# Shaping a nanobody against a salmonid pyrin domain

Our target was a pyrin domain-containing protein from Salmoninae, the salmon and trout subfamily. Its site combined a proline-rich loop with the neighboring helices.

The target sequence: MVISSAQLLNIMEDLDSDGLKRFQWFLTQGVLNDYPPIPKSLLENRDRMDTVDKMVQSYRLDGAVTITLKILEKMNQNSLAGKLKKYI

The starting nanobody: QVQLVESGGGMVQPGGSLRLSCAASGFIGDNTWDSWVRRAPGKGPEWVSVIEVQGGATSYADSVEGRFTISRDNAKNTLYLQMNSLKPEDTALYYCARWIISSRGPSKYWGQGTQVTVSS

Computed backbone of the complex, before any changes:
Amino acid sequence: MVISSAQLLNIMEDLDSDGLKRFQWFLTQGVLNDYPPIPKSLLENRDRMDTVDKMVQSYRLDGAVTITLKILEKMNQNSLAGKLKKYI
Amino acid sequence: QVQLVESGGGMVQPGGSLRLSCAASGFIGDNTWDSWVRRAPGKGPEWVSVIEVQGGATSYADSVEGRFTISRDNAKNTLYLQMNSLKPEDTALYYCARWIISSRGPSKYWGQGTQVTVSS
Repeated sequence: MVISSAQLLNIMEDLDSDGLKRFQWFLTQGVLNDYPPIPKSLLENRDRMDTVDKMVQSYRLDGAVTITLKILEKMNQNSLAGKLKKYI
Repeated sequence: QVQLVESGGGMVQPGGSLRLSCAASGFIGDNTWDSWVRRAPGKGPEWVSVIEVQGGATSYADSVEGRFTISRDNAKNTLYLQMNSLKPEDTALYYCARWIISSRGPSKYWGQGTQVTVSS
């Protein structure tokens, strides 16, 4: 079962601008044990599509999905995390 | 397999500099990241810096940004950490680590560590 980059973007489109900033902040922090942080410079002033592209480039599509789930849970976006889980 | 061996640690006064090296051997995949992680006495591991092996993009923890520089010599498969303006709080066991992200998921490999001690 393979989710596409476009389906991952649909999940990301449900974040407001403050949510996107917080999501990107988590990507730059060393809080995800199994994945390296993304450099801050690669996410500055980047929109949701650019963020998905960078996650897929850094982590591959399956890693990007895993990271998105973990970050959404850390942000207490559990409904959106559940929505992403259903696409898997 | 992946083997990592750190060197270059030692004792230095505050304000001093050290350069750590990590000789690496073994597999390098398309999504490989090399990093420095440190463990201060009585504390858990703290990531210090990371470099994307193929793309060269770098990142630093806030506590070391502007003072430390990560780099690679790709021909020698060797990772470096240049540490300047060292502070007593930089005292720690420094490990190099390699992250390989593949379709089977992430794999992480560690060296044995090299001690850095910053004291007056």

Numbering runs sequentially along each chain, rather than by an antibody scheme. Every structure and binding effect we will discuss was computed, not measured. Each variant was compared with the baseline, the best design up to that point.

## 1. S59Y+I101F

We began with CDR2's Ser59, which rested on target Pro39, and CDR3's Ile101, which lay against target Tyr35, Pro36, Tyr59 and Arg60. The variant was far inferior by the score. No reliable pose emerged; either aromatic ring may have crowded the interface.

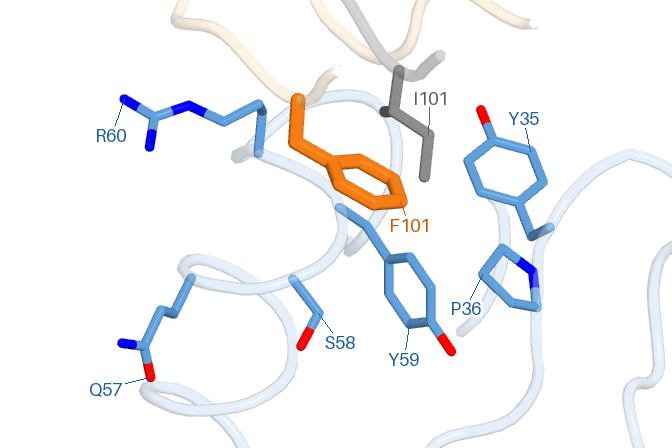
I101F, with the old side chain gray, the new orange, and target residues including Tyr35, Tyr59 and Arg60 blue. Each close-up shows one of several predicted models, with close polar atoms joined by dashes; a bond that most other predictions lack is treated as absent in the text.

## 2. D34E+G55T

Neither Asp34 in CDR1 nor Gly55 in CDR2 steadily touched the target. The score was essentially unchanged, so the baseline stayed. Both replacements also lacked steady contacts, probably explaining the indifference.

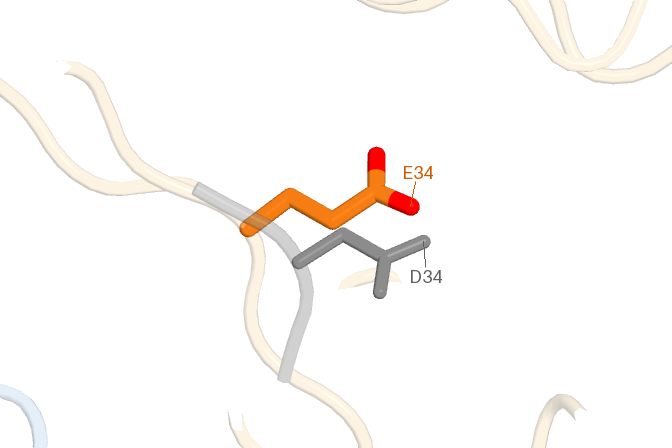
Binder mutation D34E, with no target residue near enough to draw.

## 3. N31T+A57V+P106L

Binder Asn31 brushed target residues Gln57 through Arg60, Ala57 grazed target Pro39 and Leu42, and CDR3's Pro106 leaned on target Asp34 and Tyr35. This combination scored as inferior and could not be placed confidently. Losing proline's rigidity may have loosened CDR3, though any of the mutations could have contributed.

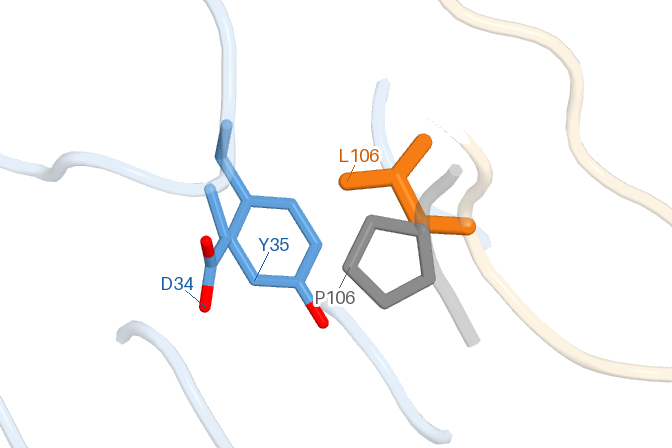
P106L laid onto the earlier pose, beside target Asp34 and Tyr35.

## 4. S102N+P106N

Within CDR3, Ser102 skimmed target Arg60 and Asp62, while Pro106 met target Asp34 and Tyr35. By the score, the variant was inferior. Its pose was uncertain; perhaps polar asparagine was a poor substitute for a proline ring against tyrosine.

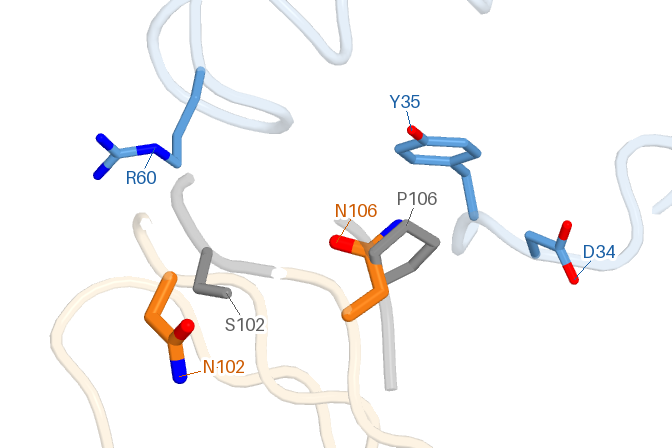
S102N+P106N laid onto the earlier pose, near target Asp34, Tyr35 and Arg60.

## 5. W33I+V50M

CDR1's Trp33 covered target Pro36, Pro39 and Ser58, and CDR2's Val50 touched target Pro37. The pair proved inferior by the score, with no dependable pose. Aromatic faces pack well against prolines, so losing tryptophan was a plausible cause.

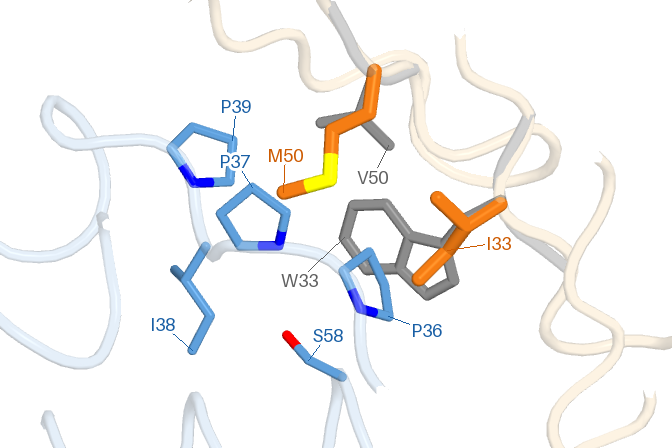
W33I+V50M laid onto the earlier pose, by target Pro36, Pro37, Pro39 and Ser58.

## 6. T58I+W99T

Binder Thr58 only grazed target Pro39, whereas CDR3's Trp99 spanned the target loop from Asn33 to Pro36. This variant was superior by the score and became the baseline.

Ile58 stayed marginal, Thr99 just reached target Asp34, and binder Trp47 and Ile101 lost packing on target Gly30 and Pro36, respectively. The contacts did not explain the gain. Removing a bulky ring may have eased the fit, but neither mutation was tested alone.

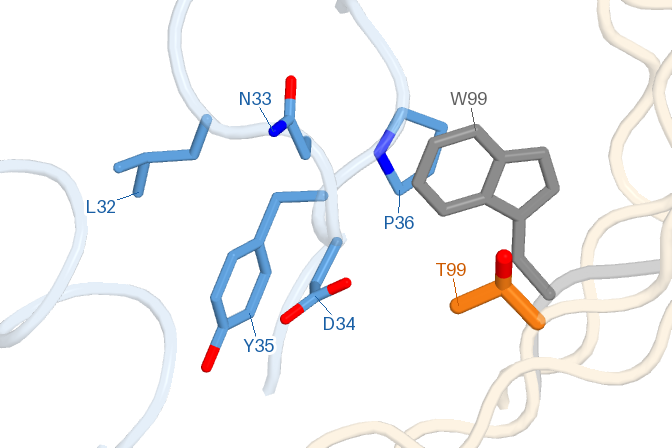
W99T beside the target stretch from Leu32 to Pro36.

## 7. A57V+I101L+S103K

Binder Ile101 sat against target Tyr35, Tyr59 and Arg60; more lightly, Ala57 met target Pro39, and Ser103 target Arg60 and Asp62. The result scored as far inferior, and no trustworthy pose was found. Leucine's different branching, or lysine's positive charge near the arginine, might have been responsible.

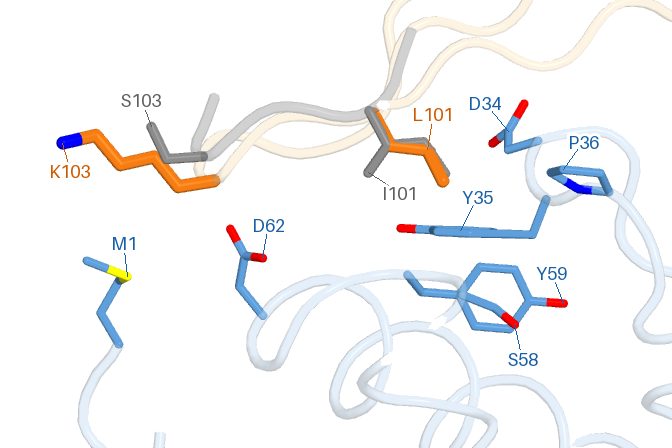
I101L+S103K, with target residues including Tyr35, Tyr59 and Asp62.

## 8. I101V

Here binder Ile101, lying against target Tyr35, Tyr59 and Arg60, was shortened by one carbon. That alone made the design far inferior by the score. Without a reliable pose, we can only infer that this patch needed isoleucine's full nonpolar reach.

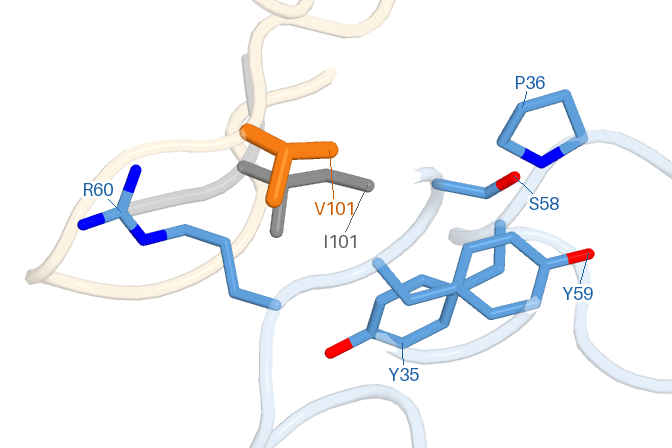
I101V among target Tyr35, Pro36, Ser58, Tyr59 and Arg60.

## 9. S59G

In the current baseline, binder Ser59 hydrogen-bonded to the backbone of target Pro37. Glycine was superior by the score and was carried forward.

Gly59 hardly touched target Pro39, but consider its neighbors. Binder Trp33 gained packing on target Pro39, Ala57 reached target Leu42, and framework Glu65 formed a salt bridge with target Lys40. Meanwhile Val50 and Ile101 lost packing on target Pro37 and Tyr35, respectively. Removing the side chain apparently let the nanobody settle differently, outweighing the lost hydrogen bond.

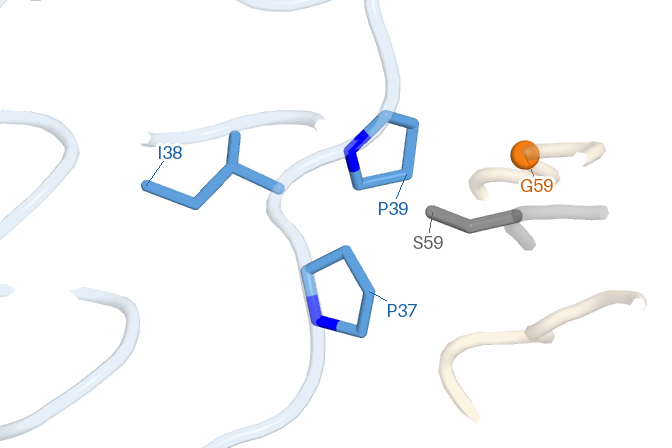
S59G opposite target Pro37, Ile38 and Pro39.

## 10. E52Q+I100E+S103A

CDR2's Glu52 and CDR3's Ile100 had no steady target partners, and Ser103 skimmed target Arg60 and Asp62. Superior by the score, this combination became our baseline.

Gln52 and Glu100 made no steady contacts either, Ala103 grazed target Arg60, and binder Asn31 lost a hydrogen bond to the backbone of target Gln57. Nothing in these contacts accounted for the improvement.

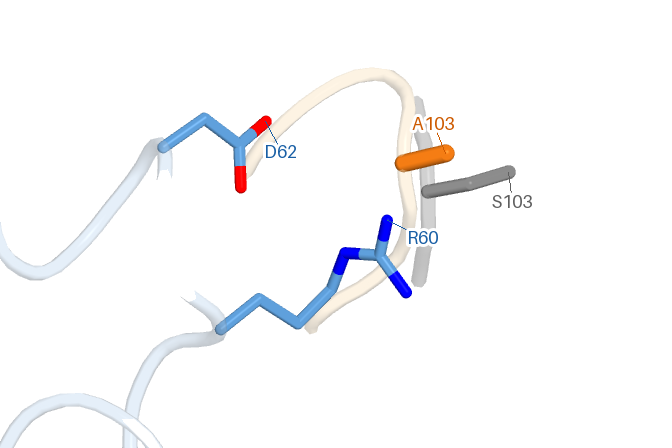
S103A near target Arg60 and Asp62.

## 11. G59S

Next, serine returned in place of binder Gly59, which lay lightly against target Pro39. The reversal was far inferior by the score.

Ser59 pressed on that proline and binder Val50 regained target Pro37, but Trp33, Ala57 and Thr99 lost their packing on target Pro39, Leu42 and Pro36, respectively. Even a small side chain here seemed to prop the surfaces apart.

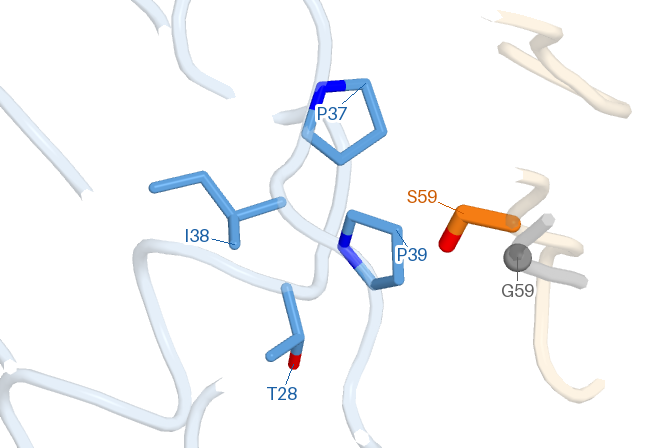
G59S with target Thr28, Pro37, Ile38 and Pro39.

## 12. G55T+A57W

In CDR2, Gly55 had no steady contact, while Ala57 rested on target Pro39 and Leu42. The variant scored as superior, and both mutations entered the baseline.

Trp57 lay across target Leu42, Lys54 and Gln57, although binder Trp33 gave up target Pro39. Thr55 found no partner. The broad ring plausibly helped by covering leucine and the carbon stems of the polar side chains, but its effect was not isolated.

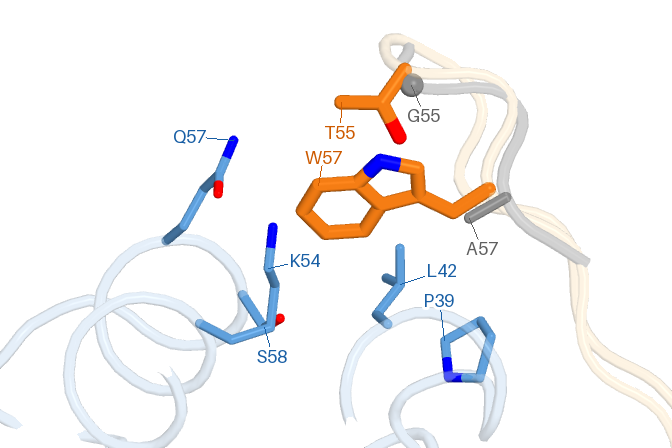
G55T+A57W, with target residues including Leu42, Lys54 and Gln57.

## 13. W33K+S102Y

Binder Trp33 now covered target Pro36 and Ser58, and Ser102 brushed target Arg60 and Asp62. By the score, this pair was far inferior, and its placement was uncertain. A flexible, charged lysine probably could not replace the aromatic face, though tyrosine may also have interfered.

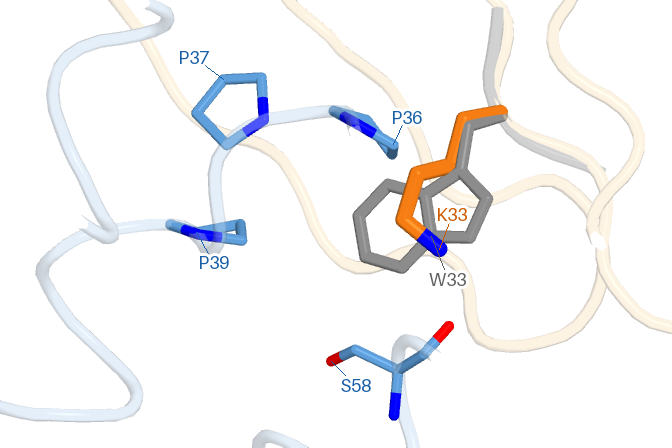
W33K laid onto the earlier pose, by target Pro36, Pro37, Pro39 and Ser58.

## 14. I58L+G59W+I101L

Binder Ile58 and Gly59 both grazed target Pro39, while Ile101 engaged target Tyr35, Tyr59 and Arg60. The combination came out far inferior by the score.

Leu58 remained marginal. Trp59 met target Pro37 and hydrogen-bonded to the backbone of target Thr28, and binder Trp47 and Val50 added packing. Leu101 kept both tyrosines but lost the arginine. The new contacts apparently could not compensate for giving up glycine, isoleucine or both.

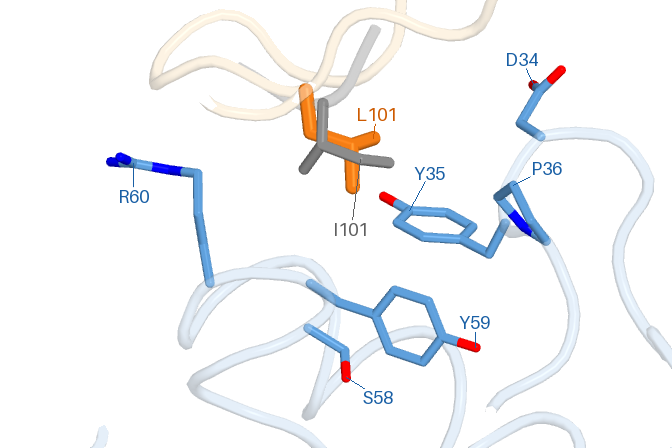
I101L, with target residues including Tyr35, Tyr59 and Arg60.

## 15. G59W+A103T

Both binder residues made only glancing contact, Gly59 with target Pro39 and Ala103 with target Arg60 and Asp62. This variant was inferior by the score.

Thr103 stayed peripheral, while Trp59 bonded to the target's Thr28 backbone and covered Pro37 and Pro39. Despite extra packing nearby, binder Glu65 lost its salt bridge with target Lys40, and Ile101 lost target Tyr35. Bulk at position 59 probably shifted the whole interface.

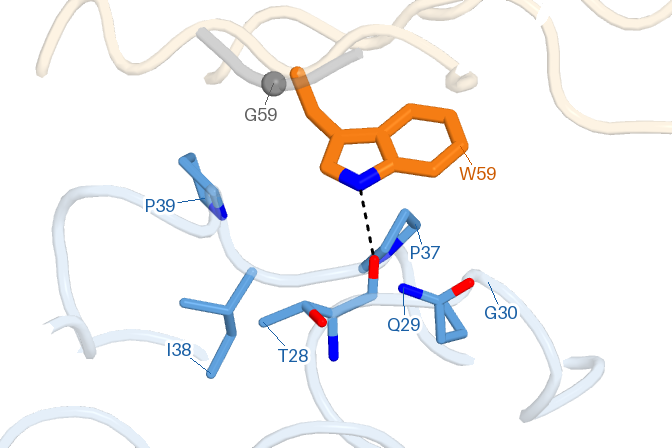
G59W, with target residues including Thr28, Pro37 and Pro39.

## 16. W57H+I101S+P106F

Binder Trp57 covered target Leu42, Lys54 and Gln57; Ile101 met target Tyr35, Tyr59 and Arg60; and Pro106 touched target Asp34 and Tyr35. Replacing them gave a design far inferior by the score.

On the target, His57 retained only Leu42, Ser101 hydrogen-bonded to the Gln57 backbone, and Phe106 lay against Tyr35 and Tyr59. Other contacts rearranged too. The lost nonpolar packing likely outweighed the new interactions.

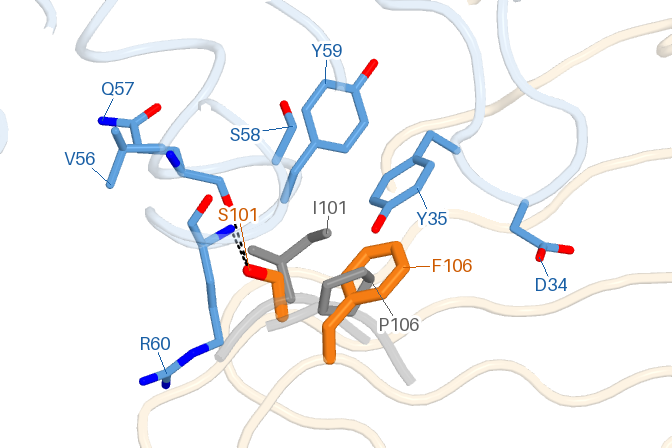
I101S+P106F, with the old binder laid onto the new pose, near target Tyr35, Gln57 and Tyr59.

## What this target wants from a binder

The best design was variant 12, carrying E52Q+G55T+A57W+T58I+S59G+W99T+I100E+S103A. It was far superior to the start by the score, with a confidently predicted interface.

Its sequence: QVQLVESGGGMVQPGGSLRLSCAASGFIGDNTWDSWVRRAPGKGPEWVSVIQVQTGWIGYADSVEGRFTISRDNAKNTLYLQMNSLKPEDTALYYCARTEISARGPSKYWGQGTQVTVSS

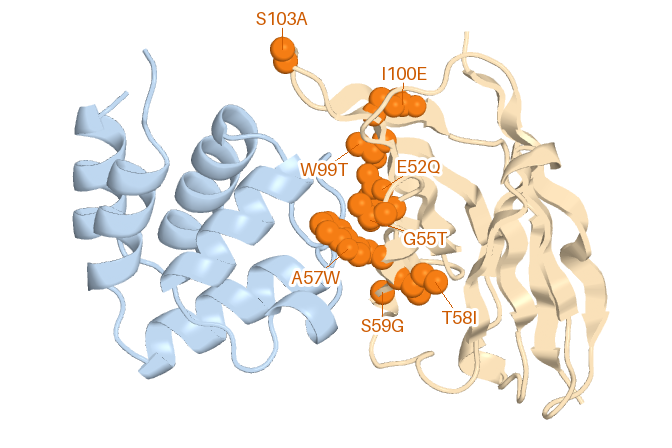
The final complex, with the target pale blue, the binder pale orange, and side chains differing from the start as orange spheres.

So what should we take home? The predictions favored isoleucine at binder position 101, against target Tyr35, Tyr59 and Arg60, and glycine at 59, opposite target Pro39. Single mutations supported both choices.

With less direct evidence, they favored broad aromatic side chains at 33, over target Pro36 and Ser58, and at 57, over target Leu42, Lys54 and Gln57, plus compact Thr99 and rigid Pro106 along the target loop. Completing the modelled interface, binder Asn31 hydrogen-bonded to the target's Ser58 backbone, framework Trp47 covered target Gly30 and Pro37, and the binder's acidic Asp62 and Glu65 paired with target Lys40.

The predictions argued against reshaping binder Ile101, adding bulk at 59 and, more tentatively, replacing Trp33 or Pro106. They favored the fit of the whole surface over extra contacts at any one residue.